The surface this nanobody covered on its target, a phosphopantetheine-binding protein from Roseobacteraceae, was a largely hydrophobic patch of helices and adjoining loops, bordered by acidic side chains. Every structure and binding outcome described here was computed, and none was measured.

Target sequence: MSDTKAAIYTLLGKFAKVDGPVDPDALIFGDGLNMSSISFTEFVLKVEDDFDATIMVEDLGEDIKTAEQLVSTLMEYVEG

Starting nanobody: QVKLQQSGGGLVQPGGSLRLSCAASESITSFFRTGWYRQAPGNQRELVATITLRGRINYADSVKGRFTISRDNAKNTVYLQMNNLEPGDTAVYYCNLEIIIEPFKTENYWGQGTQVTVSS

The predicted pose of the binder on its target:
Amino acid sequence: MSDTKAAIYTLLGKFAKVDGPVDPDALIFGDGLNMSSISFTEFVLKVEDDFDATIMVEDLGEDIKTAEQLVSTLMEYVEG
Amino acid sequence: QVKLQQSGGGLVQPGGSLRLSCAASESITSFFRTGWYRQAPGNQRELVATITLRGRINYADSVKGRFTISRDNAKNTVYLQMNNLEPGDTAVYYCNLEIIIEPFKTENYWGQGTQVTVSS
């Protein structure tokens, strides 16, 4: 796992208020991380700020449900 | 529903300046991203400038160094200062407020549009 990917996971855990490492298979909403739209917004804004990226939220895949799916997609904006 | 009221457009000579304003009916510090877009006749609406909740600013290349986006959170107002205007800046300018309603969906609110005309 790259340093960048690990950093994004750390941020995700922070804004999702997870105790310990984020489970890559956890759902972002619902019974997984249970993130609110506000927490997700703050997470996205922090990723943009830390990595000088512009994330087009509506262009993220329609079927993103798990932490790994989200983080892998965000890597495209951060490294693209 | 959020209401956006724009002002500040008009007719100006090349090299001139204008300041656009966009007053929101609700706090603008609740939105993911706010900014300005423009649409000239026969063209698609294009990004001019955006500012995020955390203050990160993005400009279209064609306006960098000439336009400045800012906000006054106490007045719920976003501004676009346009300096050294060129005929190619002629367009209807729209303010936009964007909120994330789900992780992968946004809702957008648009002002009524303000005409800016730059002609000699």

Residues are numbered sequentially along each chain, not by an antibody scheme. In the starting model, the binder's CDR1 loop lay against the target helix carrying Thr41 and Leu45, CDR2 reached toward target Asp49 and Asp52, and CDR3 covered the area around target Phe40. Each round changed the binder's best sequence so far, called the baseline, and changes were carried forward only when they improved on it.

Round 1 changed Ile100 to Arg and Phe104 to Leu in CDR3. Ile100 had rested on target Phe40, Thr41 and Val57, and Phe104 on target Phe40, Leu60, Ile64 and Leu70. The pair was predicted to diminish binding. No reliable bound structure emerged, but a charge at 100 may have been costly to bury against such a nonpolar surface.

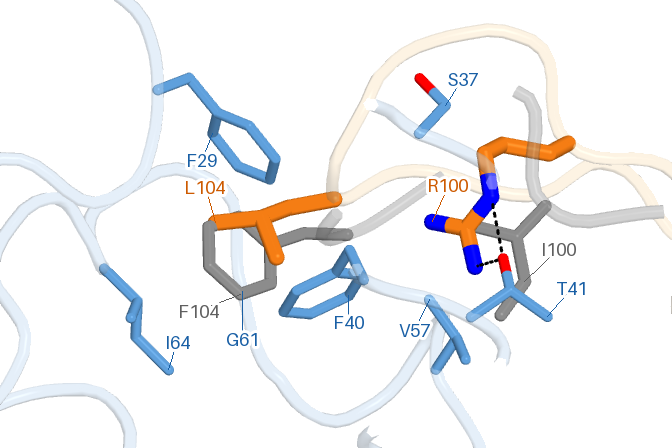
Ile100 to Arg and Phe104 to Leu, with old side chains gray, new ones orange, and target residues, including Phe40, Thr41 and Val57, blue. Throughout, dashed lines are the polar contacts of just the one model drawn; a bond that most other predictions lack is treated as absent in the text.

Round 2 replaced the same two residues around target Phe40, changing Ile100 to Lys and Phe104 to Val. This variant came out behind in the prediction and could not be placed with confidence. Lysine probably posed the same charge problem as arginine, although the much smaller side chain at 104 could also have contributed.

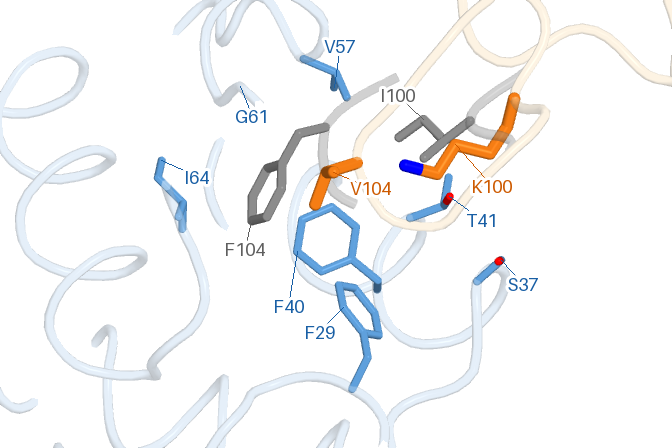
Ile100 to Lys and Phe104 to Val, near target Phe40, Val57 and Ile64.

In round 3 the change was Asn108 to His, at a CDR3 position with no consistent target contact. It was predicted to be neutral. The histidine only grazed target Glu58, apparently too lightly to matter.

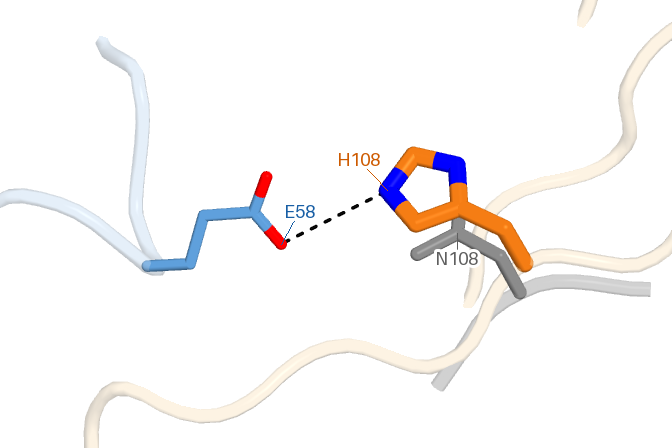
Asn108 to His, beside target Glu58.

Round 4 combined Glu98 to Arg, Phe104 to Tyr and Lys105 to Pro in CDR3. Glu98 had sat near the like-charged target Glu58, Phe104 had occupied the hydrophobic patch, and Lys105 had brushed target Val57. The set was expected to reduce affinity, and it gave no trustworthy pose. A buried hydroxyl or a proline constraining the loop might have outweighed any benefit of reversing the charge.

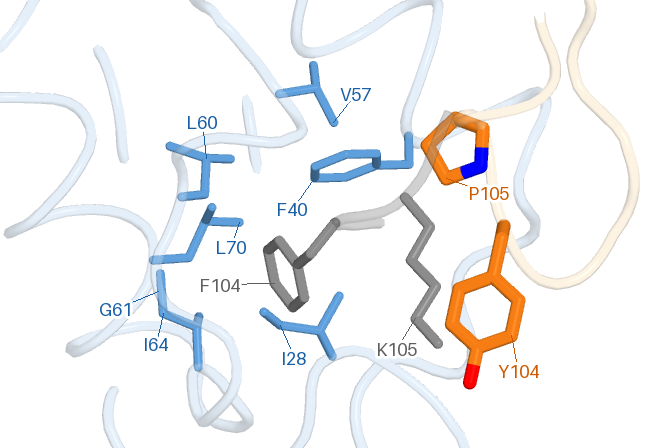
Phe104 to Tyr and Lys105 to Pro, overlaid on the earlier pose near target Phe40, Val57 and Leu60.

Round 5 changed Arg56 to Tyr in CDR2 and Lys105 to Leu in CDR3. Lys105 had hardly reached the target, whereas Arg56 had formed a salt bridge with target Asp52, hydrogen-bonded to target Thr54 and the Ala53 backbone, and leaned on target Glu48 and Ala53. The variant was predicted to bind worse. Its placement was uncertain, but losing arginine was the likelier cause, since tyrosine cannot reproduce that charged network.

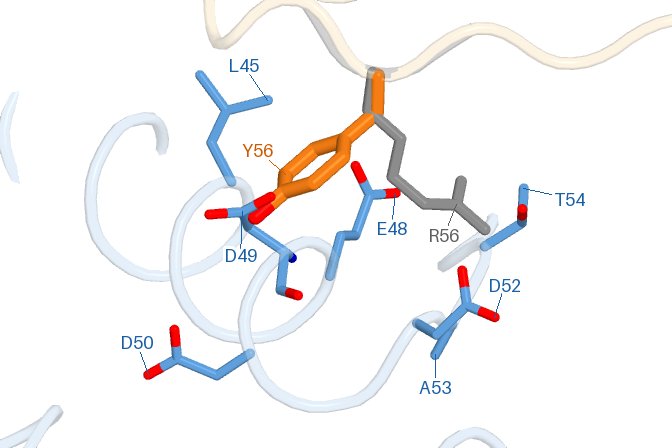
Arg56 to Tyr, overlaid on the earlier pose near target Glu48, Asp52, Ala53 and Thr54.

Round 6 changed Ile100 to Val and Phe104 to Leu, at the two CDR3 positions lying against target Phe40. This combination was predicted to boost binding and became the baseline. Val100 met target Ser37 and Thr41, while Leu104 met target Phe29, Phe40, Leu60 and Ile64. Binder Pro103 also gained contact with target Ser36, and binder Asn108 a hydrogen bond to target Glu58. Smaller but still nonpolar side chains may have let the loop settle more comfortably. Because round 1 also carried Leu104, the gap between those two variants came from having valine or arginine at 100.

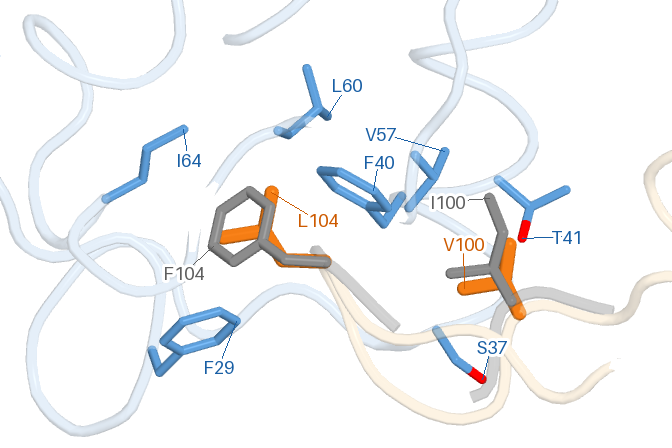
Ile100 to Val and Phe104 to Leu, among target Phe29, Ser37, Phe40, Thr41 and Leu60.

Round 7 tried Asn108 to His on this baseline, where the asparagine was hydrogen-bonded to target Glu58. Predicted binding was essentially unchanged. Histidine made a hydrogen bond to the same partner, so the two polar side chains seemed interchangeable.

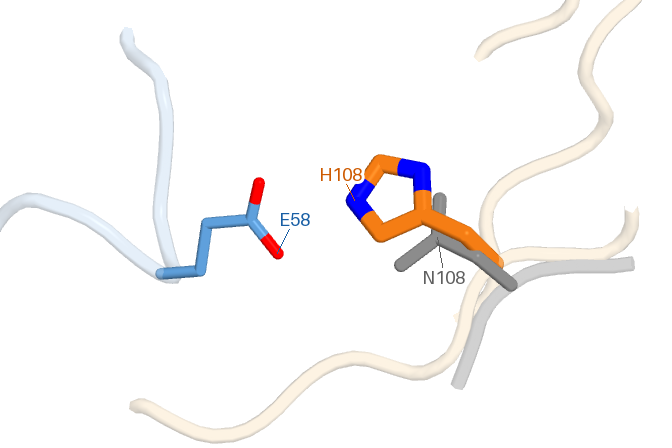
Asn108 to His, with target Glu58 alongside.

Round 8 changed Thr29 to Ser, at a CDR1 position with no lasting hold on the target. The variant came out level in the prediction. Serine likewise made no regular contact, and a new touch between binder Pro103 and target Met35 brought no evident benefit.

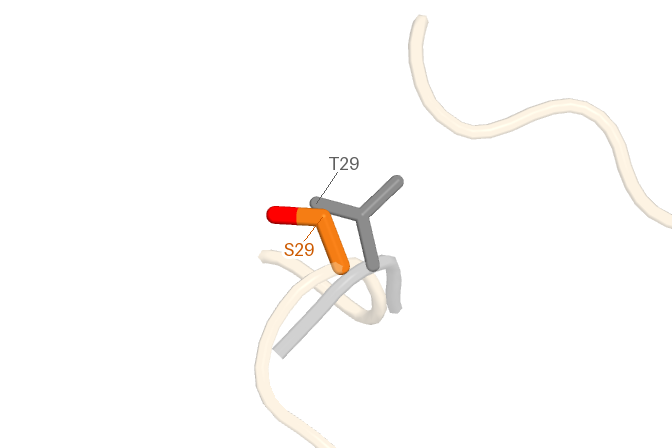
Thr29 to Ser, with no target residue near enough to draw.

Round 9 changed Phe32 to Val in CDR1, where the ring had lain across target Thr41, Val44, Leu45 and Val57. The change was predicted to be deleterious. No dependable complex was obtained, and the short, branched valine was probably unable to span that surface.

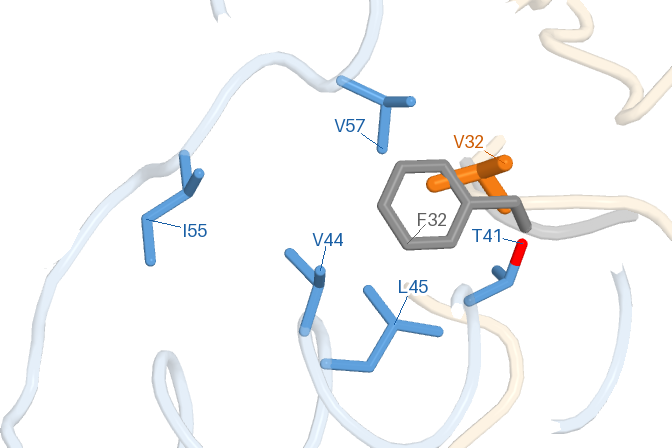
Phe32 to Val, facing target Thr41, Val44, Leu45 and Val57.

Round 10 brought together Leu53 to Tyr in CDR2 with Val100 to Thr and Asn108 to Arg in CDR3. Leu53 had touched target Leu45, Val100 had touched target Ser37 and Thr41, and Asn108 had bonded to target Glu58. The design was predicted to bind far worse, with no convincing pose. Crowding by tyrosine or added polarity at 100 was plausible, but the three effects could not be separated.

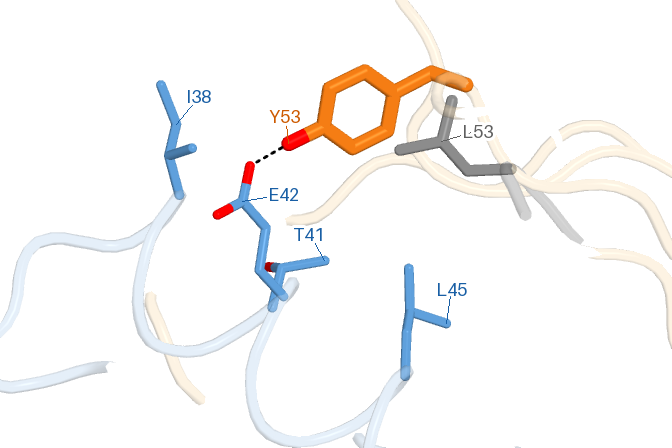
Leu53 to Tyr, near target Ile38, Thr41, Glu42 and Leu45.

Round 11 changed Pro103 to Phe in CDR3. The proline had nestled against target Phe29, Ser36, Ser37 and Phe40. Replacing it was expected to reduce affinity, and the binding geometry became uncertain. Proline's compact ring and restricted backbone may have helped shape the loop to this surface.

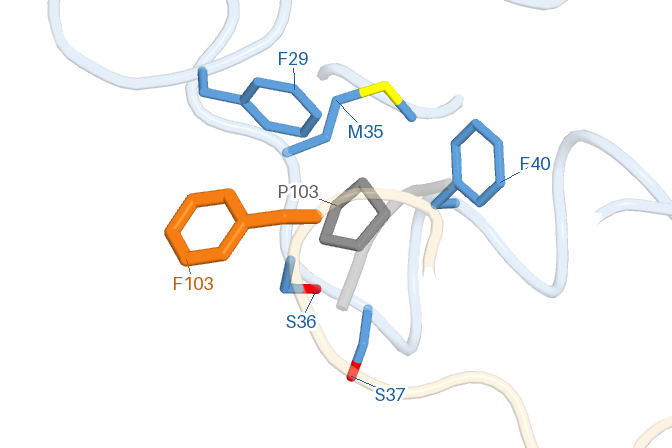
Pro103 to Phe, overlaid on the earlier pose beside target Phe29, Ser36, Ser37 and Phe40.

In round 12, Thr52 to Ile altered a CDR2 residue that had rested on target Leu45. This single change came out far behind in the prediction, leaving no reliable contacts to explain why. A more hydrophobic residue might seem suited to a leucine partner, but the site may have needed threonine's small size or its hydroxyl.

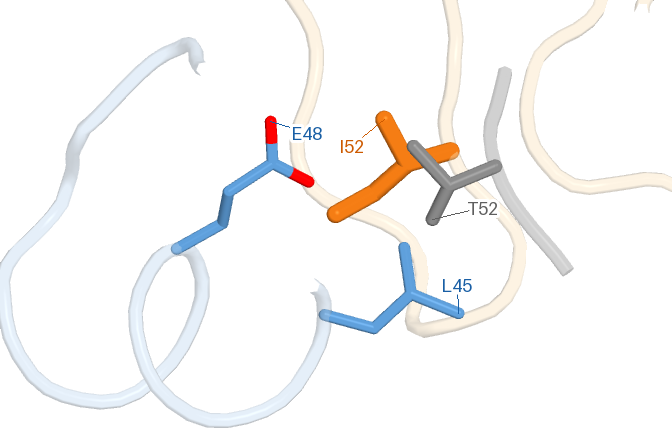
Thr52 to Ile, next to target Leu45 and Glu48.

Round 13 changed Ser30 to Arg and Phe32 to Met in CDR1, along with Asn108 to His. Ser30 had lacked a stable contact, Phe32 had covered target Thr41, Val44, Leu45 and Val57, and Asn108 had bonded to target Glu58. Together they were expected to enhance affinity greatly, and all three entered the baseline.

Met32 kept the phenylalanine's partners, His108 both bonded to and pressed against target Glu58, and Arg30 found no regular partner. Binder Thr106 gained a hydrogen bond to target Glu58, while binder Arg54 lost a salt bridge to target Glu42. Flexible methionine may have fitted the helix better, and arginine may have complemented the target's overall negative charge. The histidine had been neutral alone, and no single change could be given the credit.

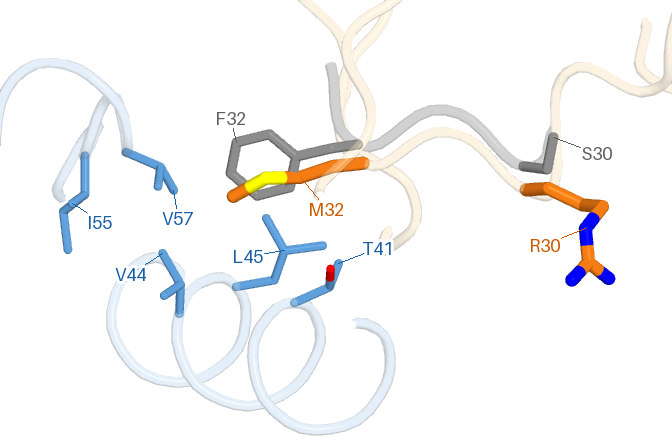
Phe32 to Met and Ser30 to Arg, with target Thr41, Val44, Leu45 and Val57.

Round 14 changed Pro103 to Glu, where the proline now touched target Phe29, Met35, Ser36 and Phe40. The variant was predicted to bind worse. Of those partners, glutamate kept only Phe29. Binder Val100 and Leu104 both picked up target Val57 but lost target Ser37 and Leu60, respectively. As with phenylalanine, losing proline probably disturbed the loop's shape, and a negative charge was likely a poor match for this patch.

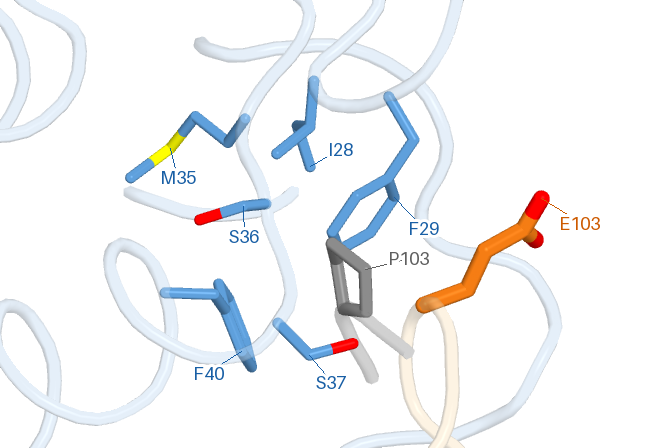
Pro103 to Glu, near target Phe29, Met35, Ser36 and Phe40.

Round 15 paired Arg54 to Leu in CDR2 with Leu104 to Phe in CDR3. Arg54 had lain on target Leu45 and formed a salt bridge with target Asp49, though close to the positive target Lys46. Leu104 had contacted target Phe29, Phe40, Leu60 and Ile64. The pair was predicted to diminish binding sharply. Leu54 touched target Leu45 and Lys46 without the salt bridge, and Phe104 added target Gly61 to the leucine's partners. Binder Arg56 lost its contact with target Glu48 and its bond to target Thr54, and binder Val100 left target Ser37. A weakened CDR2 polar network was a likely cause, though the larger ring may have shared the blame.

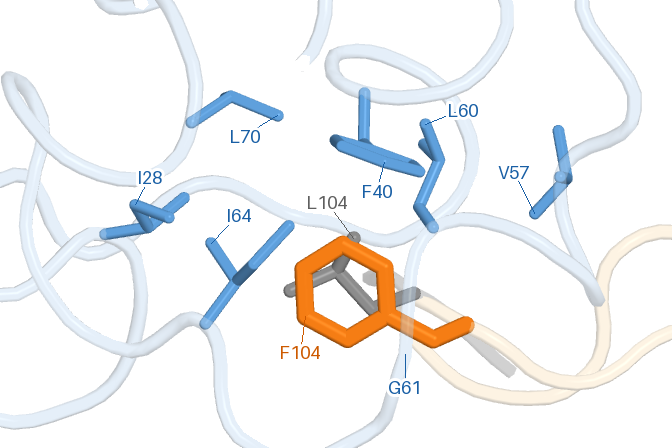
Leu104 to Phe, among target Phe40, Leu60, Gly61 and Ile64.

Round 16 changed Glu98 to Ser in CDR3, where the glutamate had been close to target Glu58. The variant came out ahead in the prediction and became the baseline. Serine made no persistent target contact, so the gain probably came from removing repulsion between two negative charges. Round 4 had also removed this charge, but with a bulkier residue and two other changes that could have masked the effect.

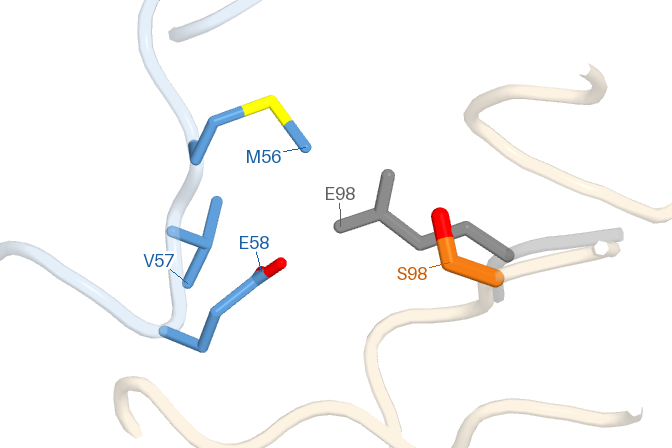
Glu98 to Ser, opposite target Met56, Val57 and Glu58.

Round 17 changed Arg33 to Ser in CDR1 and Thr106 to Leu in CDR3. Arg33 had formed a salt bridge with target Glu48, hydrogen-bonded to the backbone of target Ile55 and lain against target Met56, while Thr106 had touched target Val57. The combination was predicted to be strongly deleterious, and no credible bound arrangement remained. Serine has neither arginine's reach nor its charge, which probably mattered, although leucine's part was not isolated.

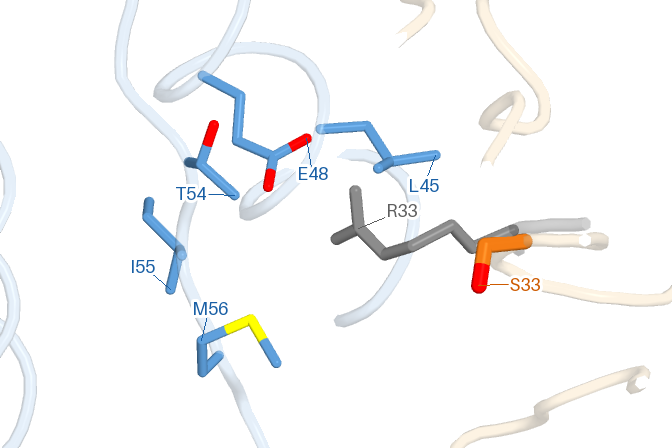
Arg33 to Ser, facing target Glu48, Ile55 and Met56.

The best design overall was the baseline from round 16, carrying Ser30 to Arg, Phe32 to Met, Glu98 to Ser, Ile100 to Val, Phe104 to Leu and Asn108 to His. It was predicted to bind far better than the starting nanobody, with moderate confidence in the modelled interface.

Final sequence: QVKLQQSGGGLVQPGGSLRLSCAASESITRFMRTGWYRQAPGNQRELVATITLRGRINYADSVKGRFTISRDNAKNTVYLQMNNLEPGDTAVYYCNLSIVIEPLKTEHYWGQGTQVTVSS

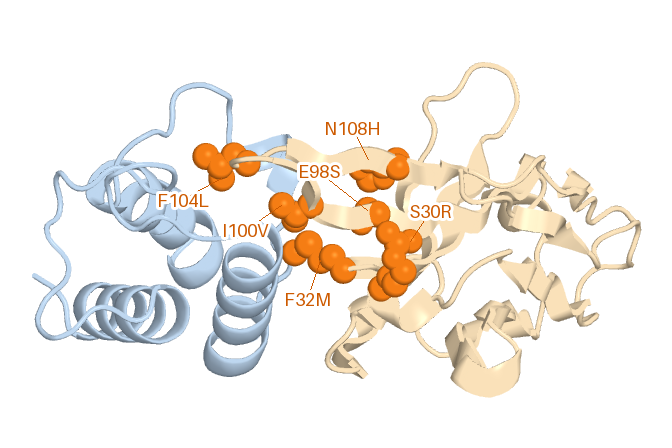
The whole final complex, with the target pale blue, the binder pale orange, and side chains that differ from the start as orange spheres.

Against this target, the predictions favored a binder that covered the hydrophobic patch with well-fitted nonpolar side chains. That meant a long one at 32, such as methionine, over target Val44, Leu45 and Val57, with a compact valine at 100, proline at 103 and leucine at 104 around target Ser37, Phe29 and Phe40. Binder Thr52 and Leu53 completed the cover of target Leu45. Along the acidic border, the favored designs kept arginines at 33, 54 and 56, paired with target Glu48, Asp49 and Asp52, although each was replaced only alongside another change. Near target Glu58, the predictions favored a small uncharged residue at 98 and accepted asparagine or histidine at 108. They argued against a charge at 100, an acid at 98, a short side chain at 32, a bulkier hydrophobic one at 52, and giving up the binder's Pro103 or its salt-bridging arginines.